Scientist: The target is the acetolactate synthase small subunit from Paenibacillus whitsoniae: MKYEPESAITQLILDKALLIKIRLESAKRAEIQSLIDTFRCSVIDVGPSSIIVQIVGNSEKNDAFLQLIRSYGILEVTRTGETAMNRG

The starting nanobody, numbered sequentially like the target, is: QVQLQESGGGSVQAGGSLRLSCVASGSTFNIDKMDWYRQAPGKQRELVAGINSGGTINYGDFVKGRFTISRDNAKNTVYLQMDSLKPEDTAVYYCAAIQASEDEPPKLYWGHGTQVTVSS

The two are predicted to dock like this:
Amino acid sequence: MKYEPESAITQLILDKALLIKIRLESAKRAEIQSLIDTFRCSVIDVGPSSIIVQIVGNSEKNDAFLQLIRSYGILEVTRTGETAMNRG
Amino acid sequence: QVQLQESGGGSVQAGGSLRLSCVASGSTFNIDKMDWYRQAPGKQRELVAGINSGGTINYGDFVKGRFTISRDNAKNTVYLQMDSLKPEDTAVYYCAAIQASEDEPPKLYWGHGTQVTVSS
């Protein structure tokens, strides 16, 4: 069993970095930008019909972002790495 | 945790109006964005309108001035006034809230949905 109460031990902070290529239709640009801003993504590349963003966070954050952008078109997703550090 | 409760859905004839409300309750501090989404059977969920705590608004491209979103931050409530309704607006309308602060990662919450039916 791997569960321990949060108050009893140093808890790991585990983040995943994803690169996500999103289809960018001009009529949807403002909607997509609003989500990028809300989730504090980094814009990596802006193409004529796509935008690549990096999102860094736990699974709850990253899954919420993916859920909201799915309808615009997810062209590509790759993991750039995990980042972990004990809580201080 | 945040709970969202929609109200104001129902049936209306084309050309009519409805006003939706969504109240957030529970741990409602730092609700940065409140949105309305809709989903018709067999279609993907799509954004109708969104408004952040600072009053910045965005609308889905199909709205074309027919709907108006507003927000009462003191009541943690978002409203959607829907005018000039069309049969294609028939869908379940969902409230969404994004709770985020500098110190907390964004968390997404959904309401249970309210049915809007527009008959010709």

All structures and outcomes here come from computation, not measurement.

The first design is D32K+I98F. The binder's Asp32 in CDR1 grazes target Thr38, and its Ile98 in CDR3 rests against target Thr38 and Phe39. Is this variant going to bind worse?

Colleague: Yes, it is predicted to be far worse, so the start remains the running best. No reliable pose emerges, leaving no contacts to explain why. Phenylalanine may be too bulky where isoleucine fits, but either mutation could be responsible.

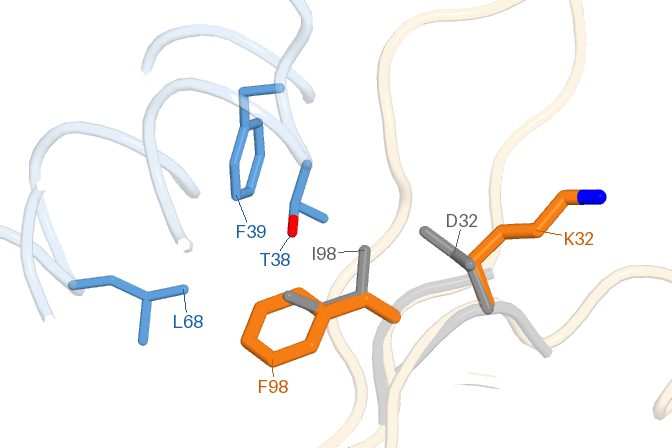
I98F and D32K are overlaid on the earlier pose near target Thr38, Phe39 and Leu68, with old side chains gray, new ones orange and target residues blue. Only one of the repeated predictions is pictured each time, with dashes for its possible hydrogen bonds; the description keeps to bonds found in a majority of the models.

Scientist: The binder's Lys33, in CDR1, only brushes target Ser34 and Thr38. Is K33R likely to hurt the interaction?

Colleague: No, it is predicted to help, and this becomes the running best. Arg33 hydrogen-bonds to target Ser34, including its backbone, and to Thr38, while lying against Leu35 and Thr38. The charge is unchanged, so the gain probably comes from arginine's reach and its several hydrogen-bond donors, which suit this polar stretch of helix.

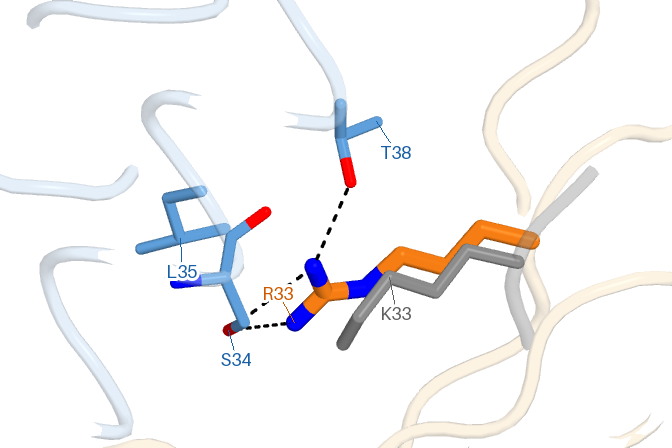
K33R is shown with target Ser34, Leu35 and Thr38.

Scientist: In the binder, Asn58 of CDR2 skims target Ala30, Glu31 and Ser34, while Ala100 of CDR3 has no stable contact. Should I expect N58M+A100S to leave binding intact, or change it?

Colleague: Expect a change for the better, and both mutations carry forward. Met58 settles against target Ala30 and Glu31, and Ser100 hydrogen-bonds to target Arg40. The nonpolar packing, the new hydroxyl or both could account for the gain.

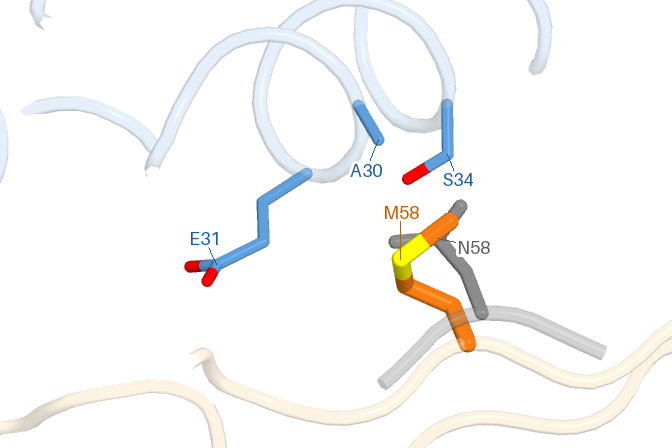
N58M is shown with target Ala30, Glu31 and Ser34.

Scientist: Binder Met58 now covers target Ala30 and Glu31, and Pro106 in CDR3 sits against target Phe39, Arg40 and Lys61. How does M58I+P106E rate: helps, hurts, or neutral?

Colleague: It helps in the prediction, giving a new running best. Ile58 extends the packing to target Ser34. Glu106 still lies against target Phe39 and Lys61 and forms salt bridges with Arg40 and Lys61. Binder Asp61 and Pro105 gain contact with target Ala27 and Asn58 respectively, while Ser100 loses its hydrogen bond. An acid plausibly suits that basic patch, but neither mutation can be credited alone.

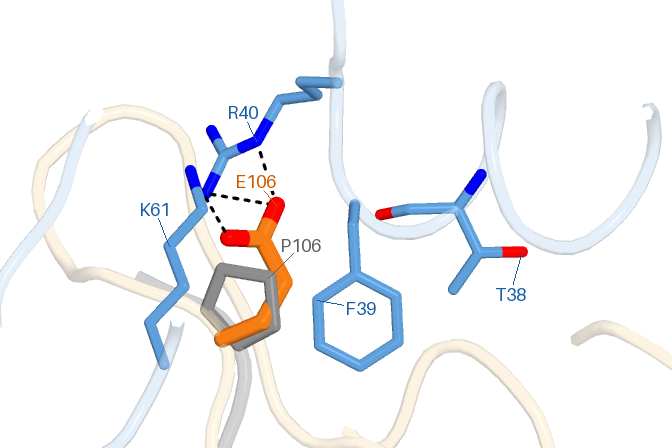
P106E is shown with target Thr38, Phe39, Arg40 and Lys61.

Scientist: Binder Ser100 now just grazes target Arg40, while Glu106 pairs with Arg40 and Lys61. What does S100H+E106L do to complex formation?

Colleague: It is predicted to leave it about the same, so the running best stands. His100 leans on target Arg40, Leu106 on target Phe39 and Lys61, and binder Lys107 on target Glu60. The salt bridges go, as do the backbone hydrogen bonds from binder Ser101 and Glu104 to Arg40. New packing may offset those polar losses.

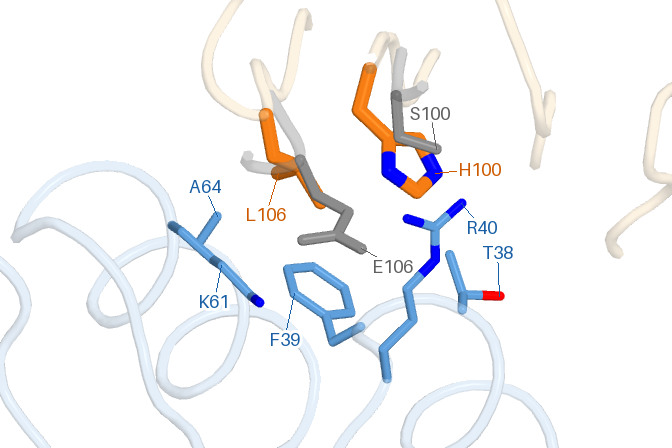
E106L and S100H are shown with target Thr38, Phe39, Arg40, Lys61 and Ala64.

Scientist: Binder Asp32 makes only glancing contact with target Thr38. Is the D32N variant going to bind worse?

Colleague: No, about equally by prediction, and it is not kept. Asn32 has no persistent contact, and binder Pro105 loses touch with target Asn58. The negative charge at this peripheral position seems to matter little.

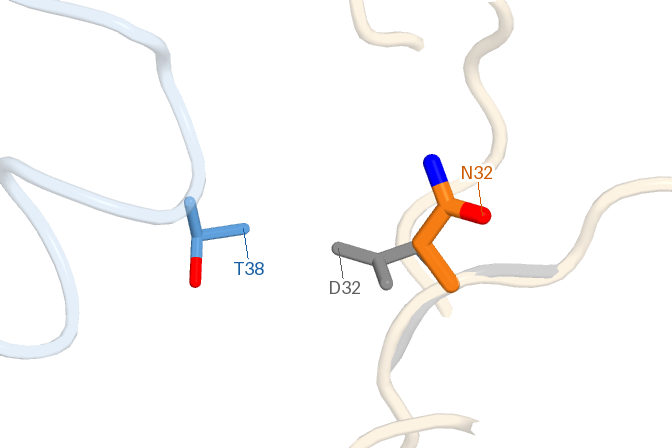
D32N is shown with target Thr38.

Scientist: The binder's Leu108, in CDR3, nestles against target Ala64 and Leu68. Is L108Y likely to hurt the interaction?

Colleague: Yes, it is predicted to hurt badly, and it is dropped. The complex has no dependable pose. My inference is that this nonpolar helix surface accommodates leucine but not a larger ring with a polar hydroxyl.

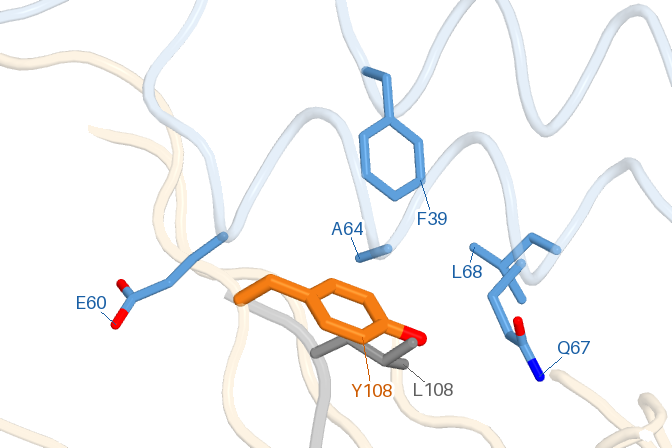
L108Y is shown with target Phe39, Glu60, Ala64, Gln67 and Leu68.

Scientist: Binder Arg33 hydrogen-bonds to target Ser34 and Thr38, and Leu108 meets target Ala64 and Leu68. Should I expect R33T+L108Y to leave binding intact, or change it?

Colleague: Expect a large change for the worse, so the running best holds. The binder cannot be placed with confidence. Threonine is probably too short for arginine's bonds, but L108Y is already very damaging alone, so the share of R33T is unclear.

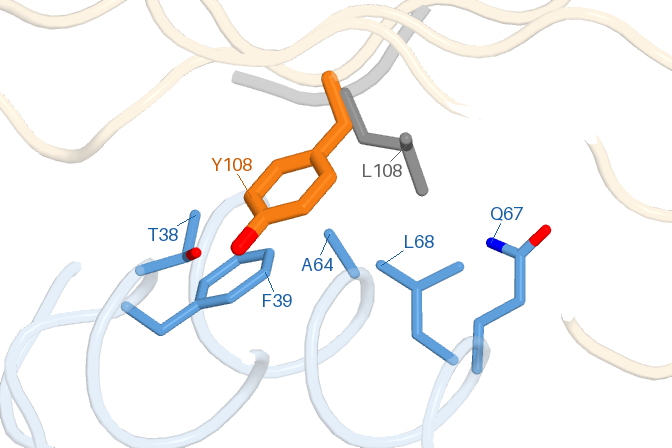
L108Y is overlaid on the earlier pose near target Thr38, Phe39, Ala64, Gln67 and Leu68.

Scientist: The binder's Tyr59, in CDR2, brushes target Glu31, and its Leu108 covers target Ala64 and Leu68. Does Y59L+L108P help, hurt, or come out neutral?

Colleague: It hurts greatly in the prediction and is discarded. Leu59 still only brushes Glu31, while Pro108 keeps Ala64 but loses Leu68. Hydrogen bonds vanish from binder Trp110 to target Gln67, and from the binder's Ser101 and Glu104 backbones to target Arg40, although binder Lys107 gains packing and a salt bridge with target Glu60. Proline may both shrink the nonpolar contact and distort CDR3, but Y59L could contribute.

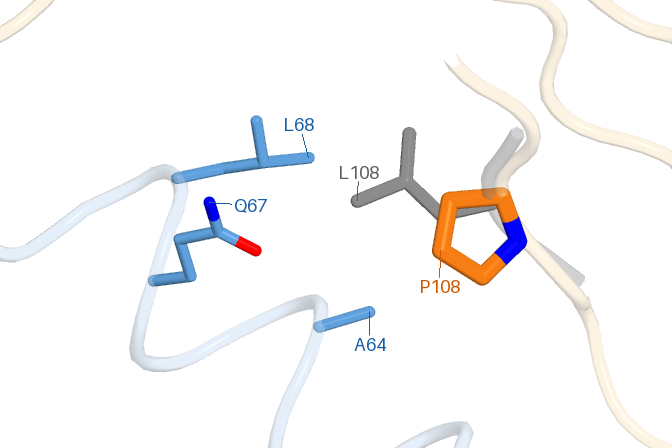
L108P is shown with target Ala64, Gln67 and Leu68.

Scientist: R33N replaces the binder arginine that bonds to target Ser34 and Thr38. What is the outcome for complex formation?

Colleague: It is predicted to be strongly disfavoured, so Arg33 stays. There is no trustworthy pose to inspect. Asparagine can also donate hydrogen bonds, but it is uncharged and probably cannot reach the same partners.

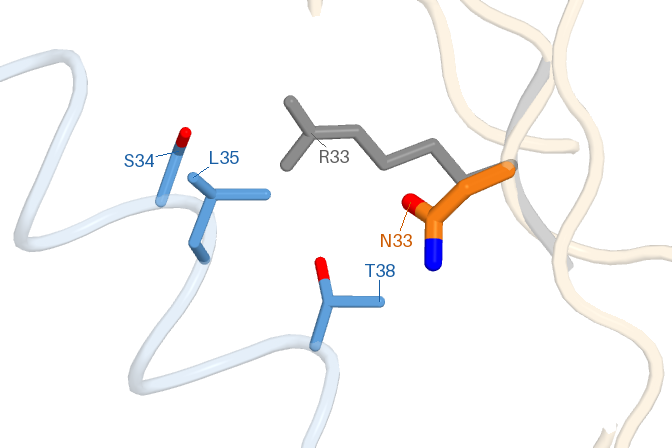
R33N is overlaid on the earlier pose near target Ser34, Leu35 and Thr38.

Scientist: The binder's Ser101, in CDR3, hydrogen-bonds through its backbone to target Arg40. Is the S101E variant going to bind worse?

Colleague: No, predicted binding is about equal, and the running best is unchanged. Glu101 hardly meets Arg40, but the backbone of binder Glu102 picks up a bond to it. The loop apparently trades one backbone contact for another, and the added acid forms no salt bridge.

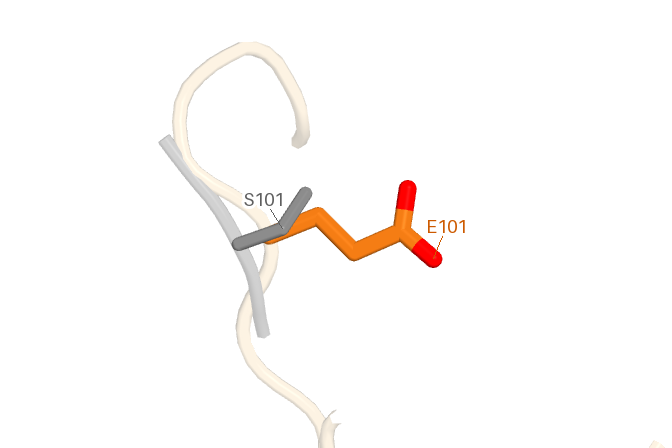
S101E is shown, with no target residue close enough to draw.

Scientist: R33Q+L108Y replaces both the binder arginine bonded to target Ser34 and Thr38 and the leucine beside target Ala64 and Leu68. Is that likely to hurt the interaction?

Colleague: Yes, the predicted harm is severe, and neither mutation is kept. No convincing pose appears. Glutamine lacks arginine's charge and some of its reach, but the tyrosine alone could explain the result.

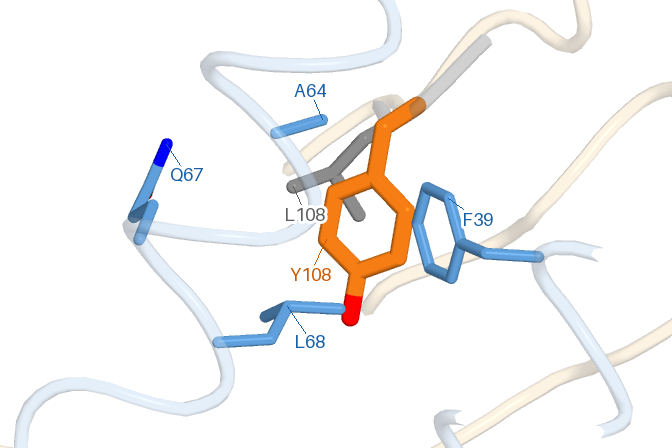
L108Y is overlaid on the earlier pose near target Phe39, Ala64, Gln67 and Leu68.

Scientist: Binder Arg33 still engages target Ser34 and Thr38. Should I expect R33P to leave binding intact, or change it?

Colleague: Expect it to become far worse, so arginine remains. The binder's placement is too uncertain to read contacts from. Proline cannot donate hydrogen bonds to the target helix, and its rigid ring may also reshape CDR1.

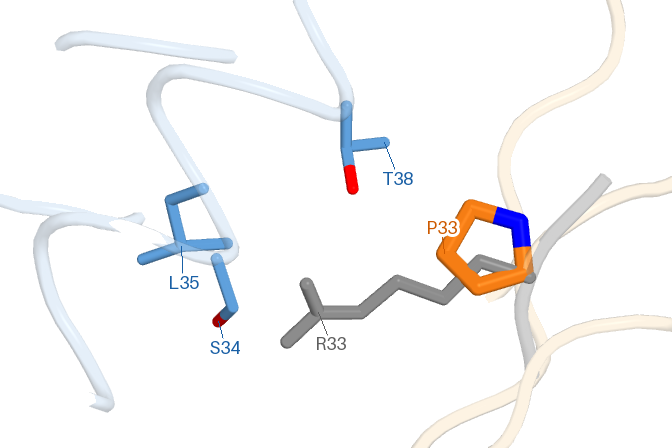
R33P is overlaid on the earlier pose near target Ser34, Leu35 and Thr38.

Scientist: S101F alters the binder serine whose backbone bonds to target Arg40. Does it help, hurt, or come out neutral?

Colleague: It is neutral in the prediction, and serine is retained. Phe101 preserves the backbone bond, and binder Glu102 adds its own to Arg40. With serine, glutamate and phenylalanine faring alike, this side chain probably contributes little.

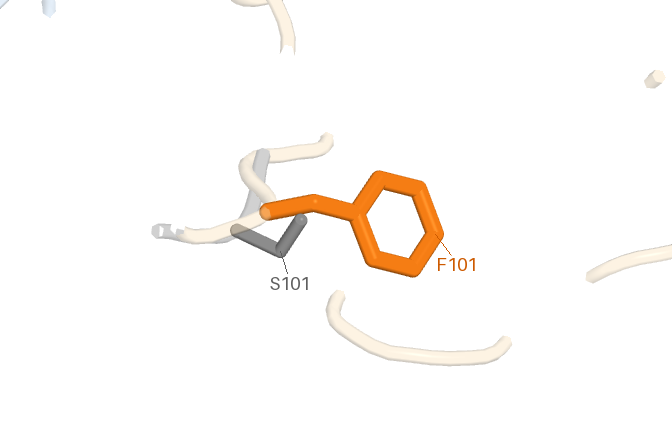
S101F is shown, with no target residue near enough to include.

Scientist: Binder Pro105, in CDR3, rests on target Asn58 and Lys61. What does P105H do to complex formation?

Colleague: It is predicted to leave it essentially unaffected, and the mutation is not carried forward. His105 keeps those contacts, reaches target Gly57 and hydrogen-bonds to target Asp15, while binder Ser101 loses its backbone bond to target Arg40. The gains and the loss may cancel.

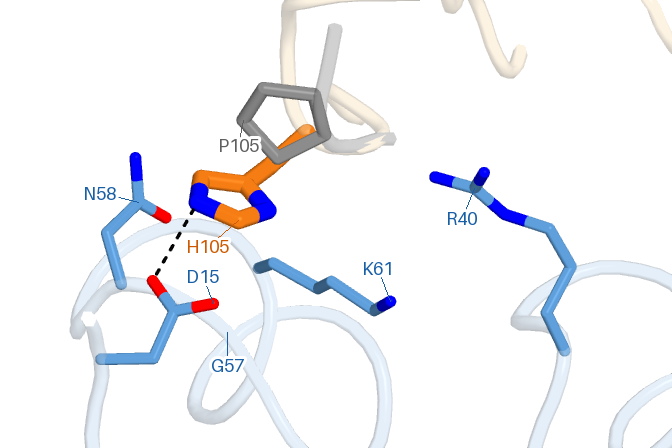
P105H is shown with target Asp15, Arg40, Gly57, Asn58 and Lys61.

Scientist: Binder Arg33 bonds to target Ser34 and Thr38, and binder Ile58 lies across target Ala30, Glu31 and Ser34. Is the R33T+I58Y variant going to bind worse?

Colleague: Yes, far worse by prediction, so the running best stands. Thr33 merely grazes target Thr38, without arginine's hydrogen bonds, and Tyr58 keeps only target Ser34. Threonine is probably too short and tyrosine may fit poorly, but their effects cannot be separated.

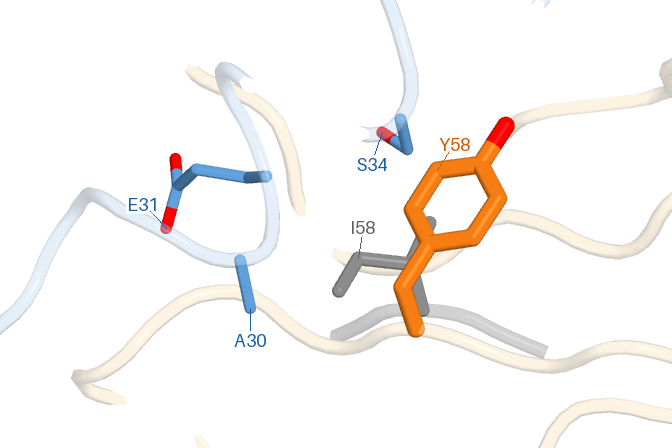
I58Y is shown with target Ala30, Glu31 and Ser34.

Scientist: Which design is best overall?

Colleague: The one carrying K33R+N58I+A100S+P106E, predicted to be far better than the start and to have a confidently modelled interface: QVQLQESGGGSVQAGGSLRLSCVASGSTFNIDRMDWYRQAPGKQRELVAGINSGGTIIYGDFVKGRFTISRDNAKNTVYLQMDSLKPEDTAVYYCAAIQSSEDEPEKLYWGHGTQVTVSS

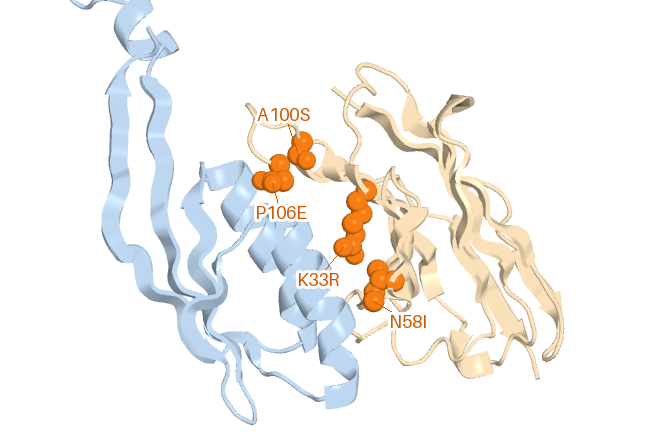
The whole final complex is shown with the target pale blue, the binder pale orange and the side chains that differ from the start as orange spheres.

Scientist: What does this target want from a binder?

Colleague: The predictions most clearly favour arginine at binder position 33, bonding to target Ser34 and Thr38, and leucine at 108, against target Ala64 and Leu68. At 33, lysine does less well, and asparagine or proline far worse. At 108, avoid tyrosine and probably proline.

The favoured design also has isoleucines at binder positions 58, over target Ala30, Glu31 and Ser34, and 98, on target Thr38 and Phe39. Aromatic replacements there are suspect, though each appears only alongside another mutation. Binder framework residues Tyr37 and Trp110 cover target Leu68, and binder Asp61 pairs with target Lys28.

Glutamate at binder position 106 suits target Arg40 and Lys61, although leucine together with His100 does about as well, so those salt bridges seem replaceable. Binder positions 101 and 105 look tolerant, and extra contacts there bring no predicted gain.